# Substitutions in a nanobody against a sensory rhodopsin transducer

The target is the sensory rhodopsin transducer from Hoyosella, or possibly one domain of it.

Target sequence: MTNSPIGHRRWAFTAGNIPARGSGPEPEFTSRDELCILNAGSADACAAVTVYFADRDPVGVYRIMVPAARVRHVRINDLIEPEAVPLTVPYAMVVTCGAPIVVQVRRLDTRQSALALTVDSGMPG

Starting nanobody, numbered sequentially along the chain: EVQLVESGGGLVQTGDSLRLSCAASGSTSGISFTAWFRQAPGKQRELVARVYSDGSIDYADFAKVRFTISRDTAKQTVYLQMSSLRPEDTAVYYCAVESYYGGYWGQGTQVTVSS

Co-folded model of the target and the binder:
Amino acid sequence: MTNSPIGHRRWAFTAGNIPARGSGPEPEFTSRDELCILNAGSADACAAVTVYFADRDPVGVYRIMVPAARVRHVRINDLIEPEAVPLTVPYAMVVTCGAPIVVQVRRLDTRQSALALTVDSGMPG
Amino acid sequence: EVQLVESGGGLVQTGDSLRLSCAASGSTSGISFTAWFRQAPGKQRELVARVYSDGSIDYADFAKVRFTISRDTAKQTVYLQMSSLRPEDTAVYYCAVESYYGGYWGQGTQVTVSS
Repeated sequence: MTNSPIGHRRWAFTAGNIPARGSGPEPEFTSRDELCILNAGSADACAAVTVYFADRDPVGVYRIMVPAARVRHVRINDLIEPEAVPLTVPYAMVVTCGAPIVVQVRRLDTRQSALALTVDSGMPG
Repeated sequence: EVQLVESGGGLVQTGDSLRLSCAASGSTSGISFTAWFRQAPGKQRELVARVYSDGSIDYADFAKVRFTISRDTAKQTVYLQMSSLRPEDTAVYYCAVESYYGGYWGQGTQVTVSS
């Protein structure tokens, strides 16, 4: 019963791609990939993200803190350390955490006036 | 949440100097560093320089000699002094901060260096 907290400690997402442009005013119309993380546990959690590419070595670890009993939505476009995530290239990411978390990725593509929005539930590992 | 406003960009000639400013507002406690990035047409965003909360500074190799990052904590403002500008420095320059809750970016300021 109890007692496993909801979520998994590892997640993979394989369909990343951040367009360089969007239509309309920023920030609301900025094309984006967003990492959406639920920490339903009782202690703060640090999610670690590693980004994988077709033609270069992986880059990581990007650290995302999610307070206990909270959700965070973090734009992959905004990650800085260790380096900015490249725009316009396909990428995958693996998200790991010392505690179970629930992770989805949301993509907004605003390059055309008919906007595209998707949500990817990921592959727990 | 942190908001960032860049200013000071413009059209200049090879050899000129420019000073870019990044004013931060909102929840600015807990910033671990402020950085300048640039994005040339058709290129990725690349680090130019950053200043950490303890005052230590990193420069990209191309920037070490010609660019200086500095901080005025009373004004919540970080500057990038650029000298001996070259056409390859043409880019949108972005201010970015790293905080406990992740990264925040400004809208960018255009720098164009003509020959």

All structures and binding effects described here are computed predictions rather than measurements.

## Phenylalanine 33 to tryptophan and tyrosine 100 to glycine

Changing the binder's phenylalanine 33 to tryptophan and tyrosine 100 to glycine greatly weakens predicted binding. In the starting design, Phe33 in CDR1 rests against the target's loop residues Ile80 and Glu81, while Tyr100 in CDR3 lies against Met65 on a target strand. The candidate cannot be placed reliably on the target. A larger ring may crowd the loop, and glycine removes a packing surface, but the two effects cannot be separated.

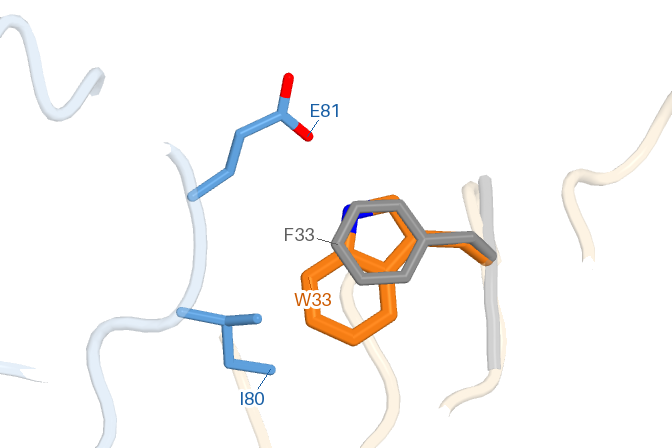
Phenylalanine 33 to tryptophan, overlaid on the earlier pose, with the old side chain in gray, the new one in orange and target Ile80 and Glu81 in blue. In every panel, a dashed line is a polar contact in that particular model; the text goes by what most predictions agree on, which may be fewer bonds.

## Tyrosine 104 to threonine

For this binder, changing tyrosine 104 to threonine is predicted to hinder binding severely. In the current lead, still the starting design, this CDR3 residue only grazes target Ile80, yet its replacement leaves no dependable binding geometry. So faint a contact hardly explains the loss. The aromatic ring may instead help to hold CDR3 in shape.

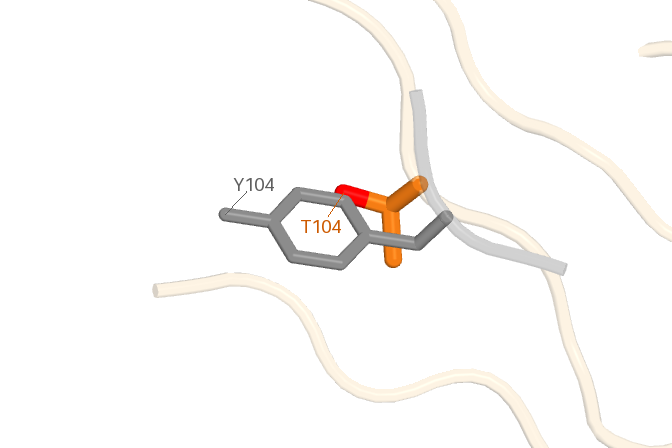
Tyrosine 104 to threonine, with no target residue near enough to be drawn.

## Glutamate 98 to histidine

In terms of predicted binding, changing glutamate 98 to histidine is a large step backward from the current lead. Glu98 in CDR3 sits just within reach of target Ile80 and Glu81, and with histidine the arrangement of the complex becomes uncertain. Removing a negative charge near Glu81 might seem attractive, but a rigid ring may fit poorly where a flexible chain stood.

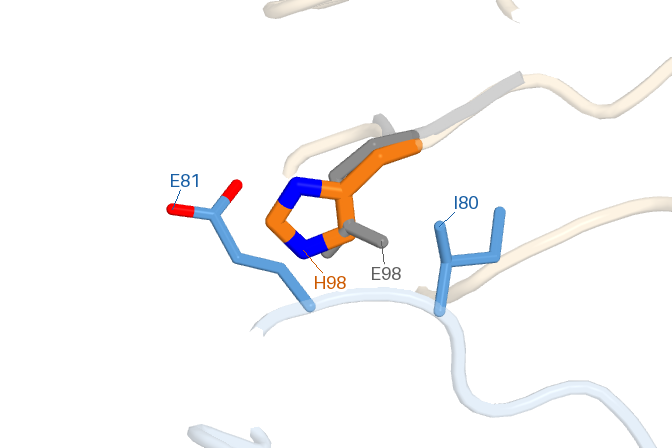
Glutamate 98 to histidine, overlaid on the earlier pose beside target Ile80 and Glu81.

## Phenylalanine 33 to proline and valine 97 to isoleucine

Changing phenylalanine 33 to proline together with valine 97 to isoleucine sharply weakens modelled binding. The binder gives up the ring that covers target Ile80 and Glu81, while a CDR3 residue that merely brushes Ile80 grows larger. No convincing complex emerges. Proline could distort the CDR1 backbone and isoleucine could crowd its neighbors, so either may be responsible.

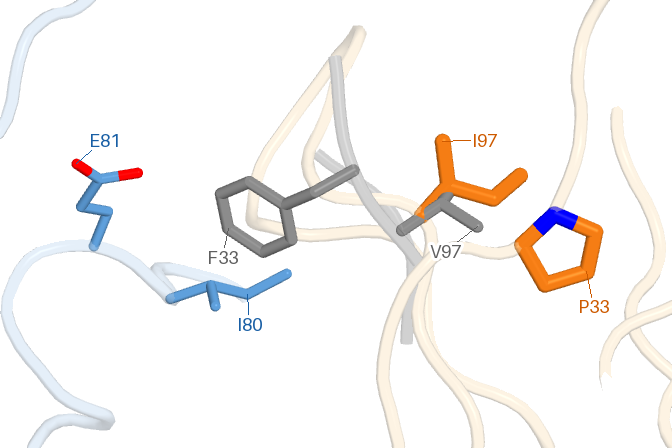
Phenylalanine 33 to proline and valine 97 to isoleucine, overlaid on the earlier pose with target Ile80 and Glu81.

## Valine 97 to threonine

For this binder, changing valine 97 to threonine is expected to hinder binding. The marginal contact with target Ile80 gives way to an uncertain placement of the whole nanobody. Threonine has nearly the shape of valine, with a hydroxyl in place of a methyl group, which suggests that nonpolar character matters at the base of CDR3.

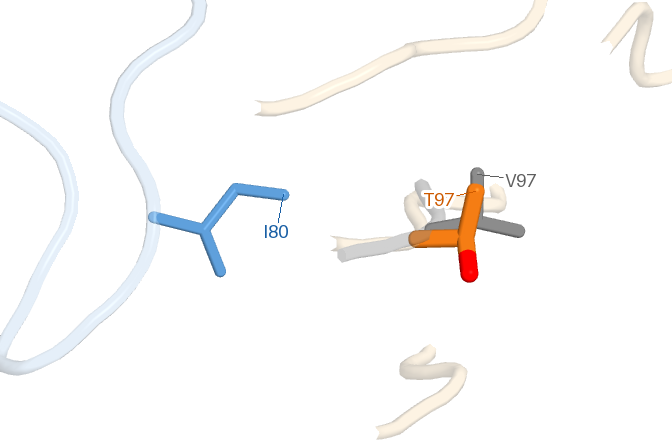
Valine 97 to threonine, shown with target Ile80.

## Phenylalanine 33 to lysine

In computed binding, changing phenylalanine 33 to lysine falls far behind the current lead. Lysine could in principle pair with target Glu81, but the candidate finds no reliable orientation to replace the one in which Phe33 meets Ile80 and Glu81. A long, charged chain may be awkward beside the hydrophobic Ile80, even with an opposite charge nearby.

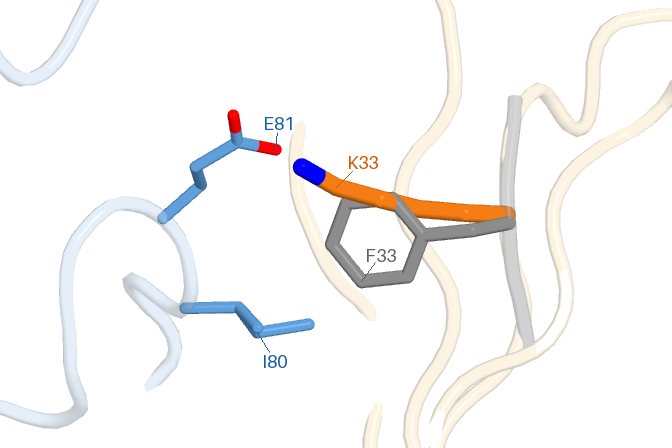
Phenylalanine 33 to lysine, overlaid on the earlier pose near target Ile80 and Glu81.

## Tyrosine 104 to aspartate

Changing tyrosine 104 to aspartate greatly weakens predicted binding. As with threonine, a residue that hardly reaches target Ile80 is replaced and the docking becomes ill defined. Since both a neutral and an acidic replacement fare badly, loss of the ring is a likelier cause than charge alone.

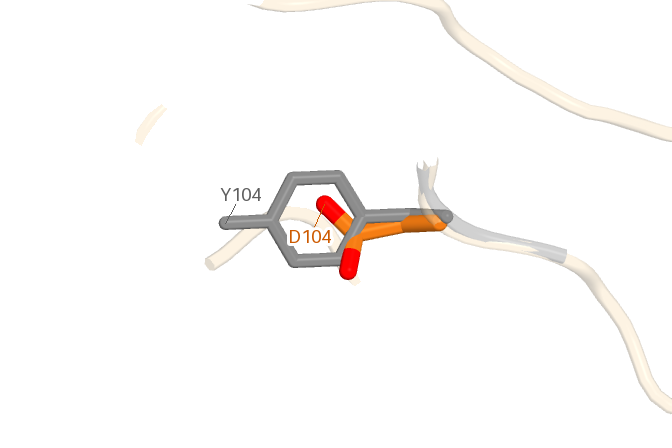
Tyrosine 104 to aspartate, overlaid on the earlier pose, with no target residue in drawing range.

## Glycine 103 to arginine

For this binder, changing glycine 103 to arginine strongly hinders modelled binding. Gly103 in CDR3 passes lightly over target Asp78, in a short helix, and Ile80. The arginine candidate has no trustworthy bound position. Although Asp78 offers a complementary charge, there may be no room for a side chain here.

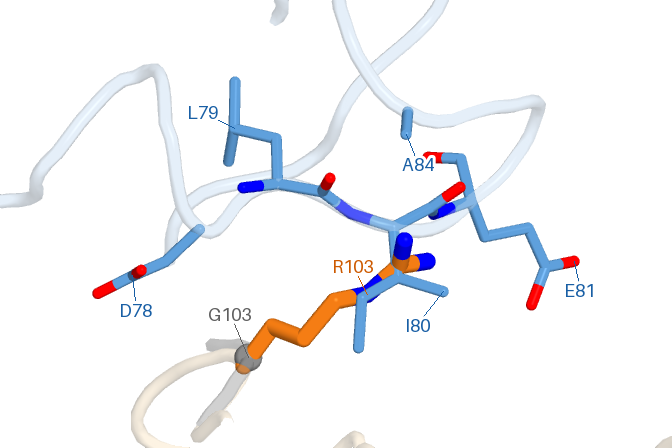
Glycine 103 to arginine, overlaid on the earlier pose among target Asp78, Leu79, Ile80, Glu81 and Ala84.

## Alanine 96 to proline

In terms of expected binding, changing alanine 96 to proline is a major setback. The small methyl group of Ala96, at the start of CDR3, sits against target Ile80, and with proline no clear complex is obtained. Proline lacks a backbone amide hydrogen and probably disturbs the binder strand leading into the loop.

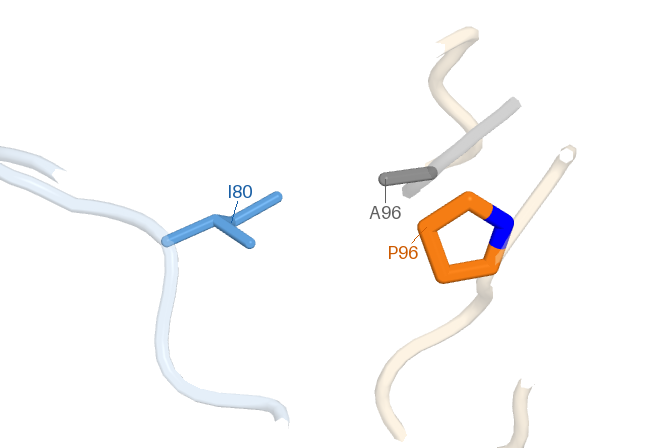
Alanine 96 to proline, shown with target Ile80.

## Glutamate 98 to glutamine

Changing glutamate 98 to glutamine strengthens predicted binding. The contacts do not explain the gain: Gln98 approaches target Ile80 and Glu81 as lightly as Glu98 does, while binder Ala96 loses its packing on Ile80 and binder Tyr101 its packing on target Pro67 and Arg72. Relief of repulsion from Glu81 is plausible. Given the histidine result, it may also matter that glutamine preserves the length and flexibility of glutamate. This candidate becomes the current lead.

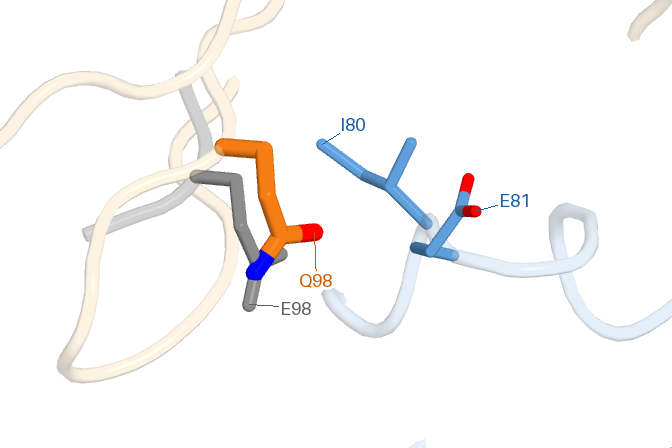
Glutamate 98 to glutamine, shown with target Ile80 and Glu81.

## Glycine 103 to alanine

For this binder, changing glycine 103 to alanine is predicted to hinder binding greatly. A single added methyl group, where the loop skims target Asp78 and Ile80, leaves the binding mode unresolved. Together with the arginine result, this suggests either very little space or a backbone conformation that only glycine adopts easily.

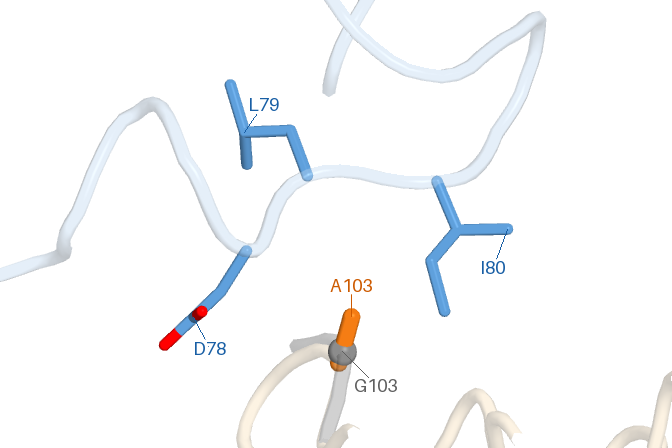
Glycine 103 to alanine, overlaid on the earlier pose with target Asp78, Leu79 and Ile80.

## Phenylalanine 33 to asparagine

In terms of predicted binding, changing phenylalanine 33 to asparagine is an improvement over the current lead. Ring packing on target Ile80 and Glu81 is exchanged for a hydrogen bond to Glu81. The binder's framework residues Phe37 and Arg45 now meet target Ala84, and Arg50 in CDR2 bonds to the Ile80 backbone, although Tyr101 loses its backbone hydrogen bond to target Arg72. Unlike lysine, a short, neutral polar residue may let the target loop settle closer. The substitution is carried forward alongside Gln98.

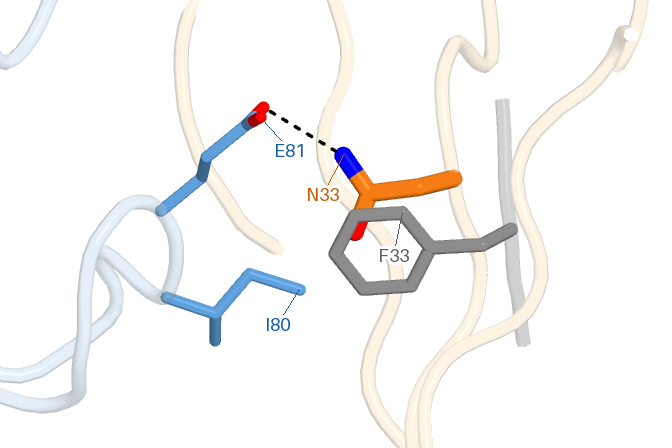
Phenylalanine 33 to asparagine, shown with target Ile80 and Glu81.

## Asparagine 33 to threonine and tyrosine 100 to arginine

Changing asparagine 33 to threonine along with tyrosine 100 to arginine strengthens computed binding. Thr33 trades the hydrogen bond to target Glu81 for packing on Ile80 and Glu81. Arg100 keeps the backbone-to-backbone hydrogen bond that Tyr100 makes with target Met65 in the current lead and adds packing on that residue, presumably through its long aliphatic stem.

Around them, binder Ser32 gains a hydrogen bond to Glu81, and Gln98 now lies against Glu81 and bonds to its backbone. Binder Tyr52 loses its hydrogen bond to Glu81, and binder Arg45 and Trp105 no longer rest on target Ala84. Neither substitution can be credited alone, and both enter the current lead.

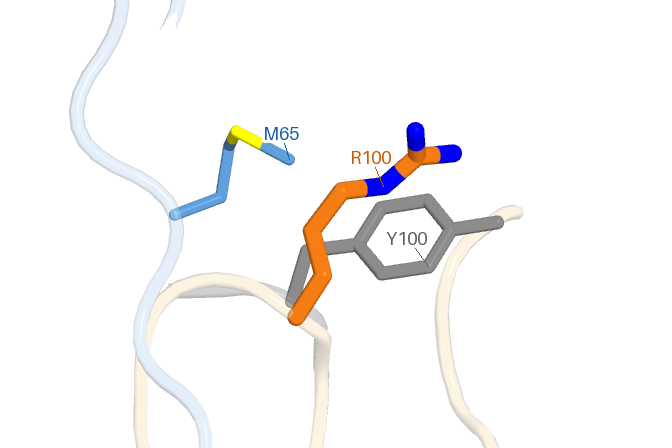
Tyrosine 100 to arginine, shown with target Met65.

## Tyrosine 101 to tryptophan and glycine 102 to serine

For this binder, changing tyrosine 101 to tryptophan and glycine 102 to serine is expected to hinder binding severely. In the current lead, Tyr101 in CDR3 nestles against target Met65, Pro67 and Arg72, with its backbone again bonded to Arg72, while Gly102 just reaches target Val74 and Leu79. The candidate cannot be positioned with confidence. Both substitutions add bulk, and either could overfill this patch.

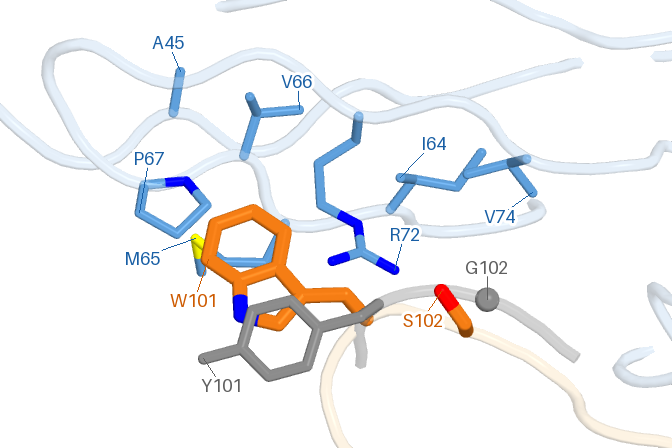
Tyrosine 101 to tryptophan and glycine 102 to serine, overlaid on the earlier pose with target Ala45, Ile64, Met65, Val66, Pro67, Arg72 and Val74.

## Arginine 50 to serine and arginine 100 to leucine

In modelled binding, changing arginine 50 to serine and arginine 100 to leucine is a long step back from the current lead. Binder Arg50 forms hydrogen bonds to the backbone of target Ile80 and Pro82, which serine is probably too short to reach. Leucine might pack on target Met65 as Arg100 does, but no credible complex is available to show this, and the loss cannot be assigned to one position.

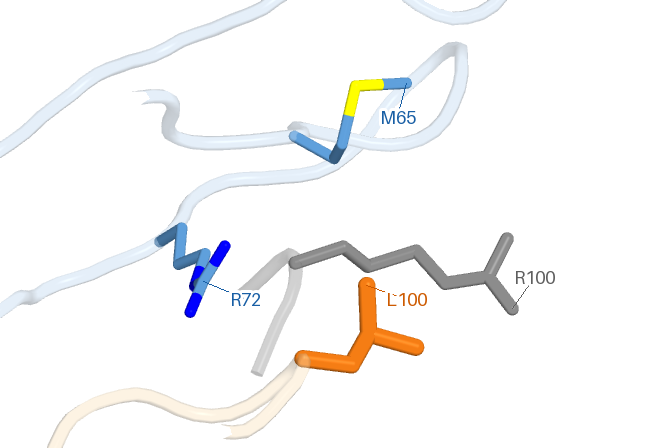
Arginine 100 to leucine, shown with target Met65 and Arg72.

## Glycine 103 to threonine

Changing glycine 103 to threonine greatly weakens predicted binding. In the current lead the glycine lightly touches target Asp78 and Leu79, and the branched replacement leaves the complex poorly defined. Large, small and polar side chains now give the same result, consistent with a need for glycine itself.

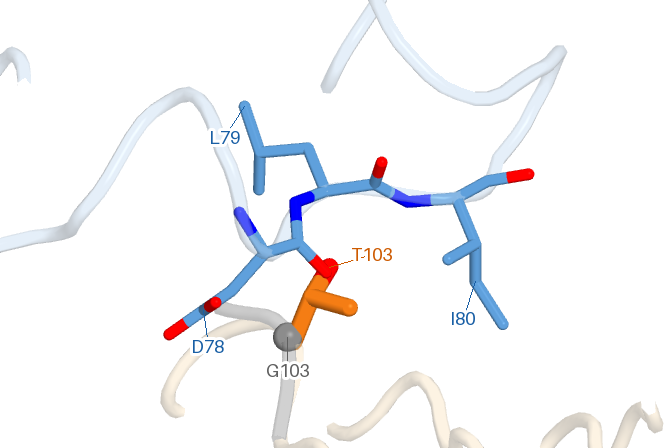
Glycine 103 to threonine, overlaid on the earlier pose with target Asp78, Leu79 and Ile80.

## Valine 97 to isoleucine and tyrosine 104 to glutamate

For this binder, changing valine 97 to isoleucine and tyrosine 104 to glutamate strongly hinders computed binding. Ile97 only brushes target Ile80, as valine does. Glu104 makes no lasting contact, whereas Tyr104 grazes target Arg72 and Asp78, and binder Tyr101 loses its backbone hydrogen bond to Arg72. The earlier results at position 104 cast suspicion on removal of the ring, although isoleucine is never tested alone and may contribute.

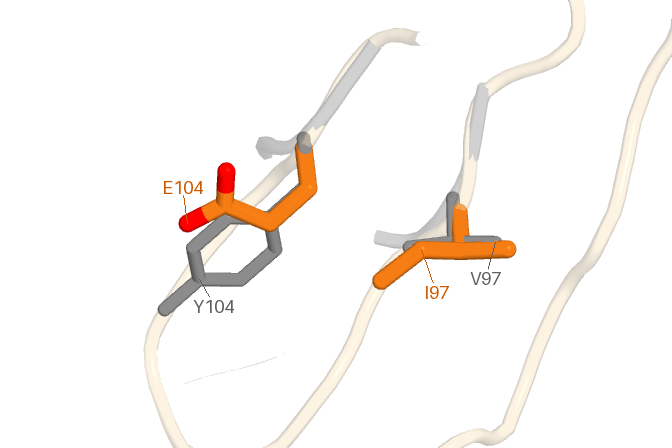
Tyrosine 104 to glutamate and valine 97 to isoleucine, with the earlier binder overlaid on the new pose and no target residue close enough to draw.

## The resulting design

The best design overall carries phenylalanine 33 to threonine, glutamate 98 to glutamine and tyrosine 100 to arginine. It is predicted to bind far better than the starting nanobody, with a confidently modelled interface.

Final sequence: EVQLVESGGGLVQTGDSLRLSCAASGSTSGISTTAWFRQAPGKQRELVARVYSDGSIDYADFAKVRFTISRDTAKQTVYLQMSSLRPEDTAVYYCAVQSRYGGYWGQGTQVTVSS

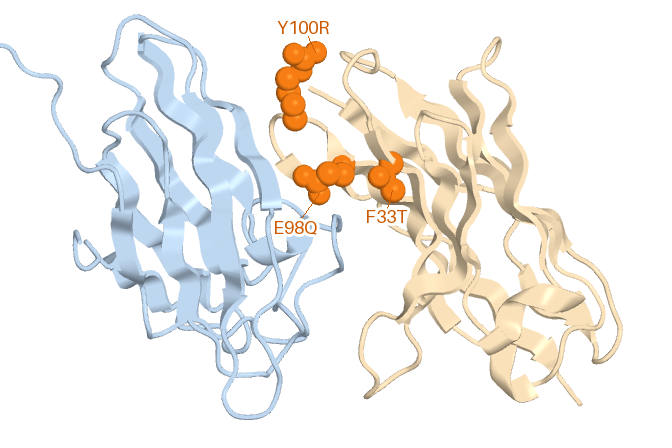
The final complex, with the target in pale blue, the binder in pale orange and the side chains that differ from the start as orange spheres.

## What the target asks of a binder

The predictions favor an interface centered on target Ile80 and Glu81. Ile80 is enclosed by binder Thr33, Phe37, Ala96, Gln98 and Trp105, while Ser32, Arg50 and Gln98 supply hydrogen bonds to Glu81 or the loop backbone. A compact, neutral, polar side chain is preferred at binder position 33, and a flexible amide at 98.

On one flank, binder Arg100 and Tyr101 combine backbone hydrogen bonds with long or aromatic side chains against target Met65, Pro67 and Arg72. Elsewhere, the framework residues Gln44, Arg45 and Trp105 bond to the target backbone at Asn77, Asp78, Val85 and Leu87, although no candidate tests them.

The predictions also favor keeping binder Ala96, Val97, Gly103 and Tyr104, the last three despite little contact with the target. They argue against lysine at 33, proline at 96, threonine at 97, histidine at 98, added side chains at 103 and small polar or acidic residues at 104. Added bulk at 101 and 102, and replacement of the arginines at 50 and 100, are also disfavored, though only on the evidence of paired substitutions.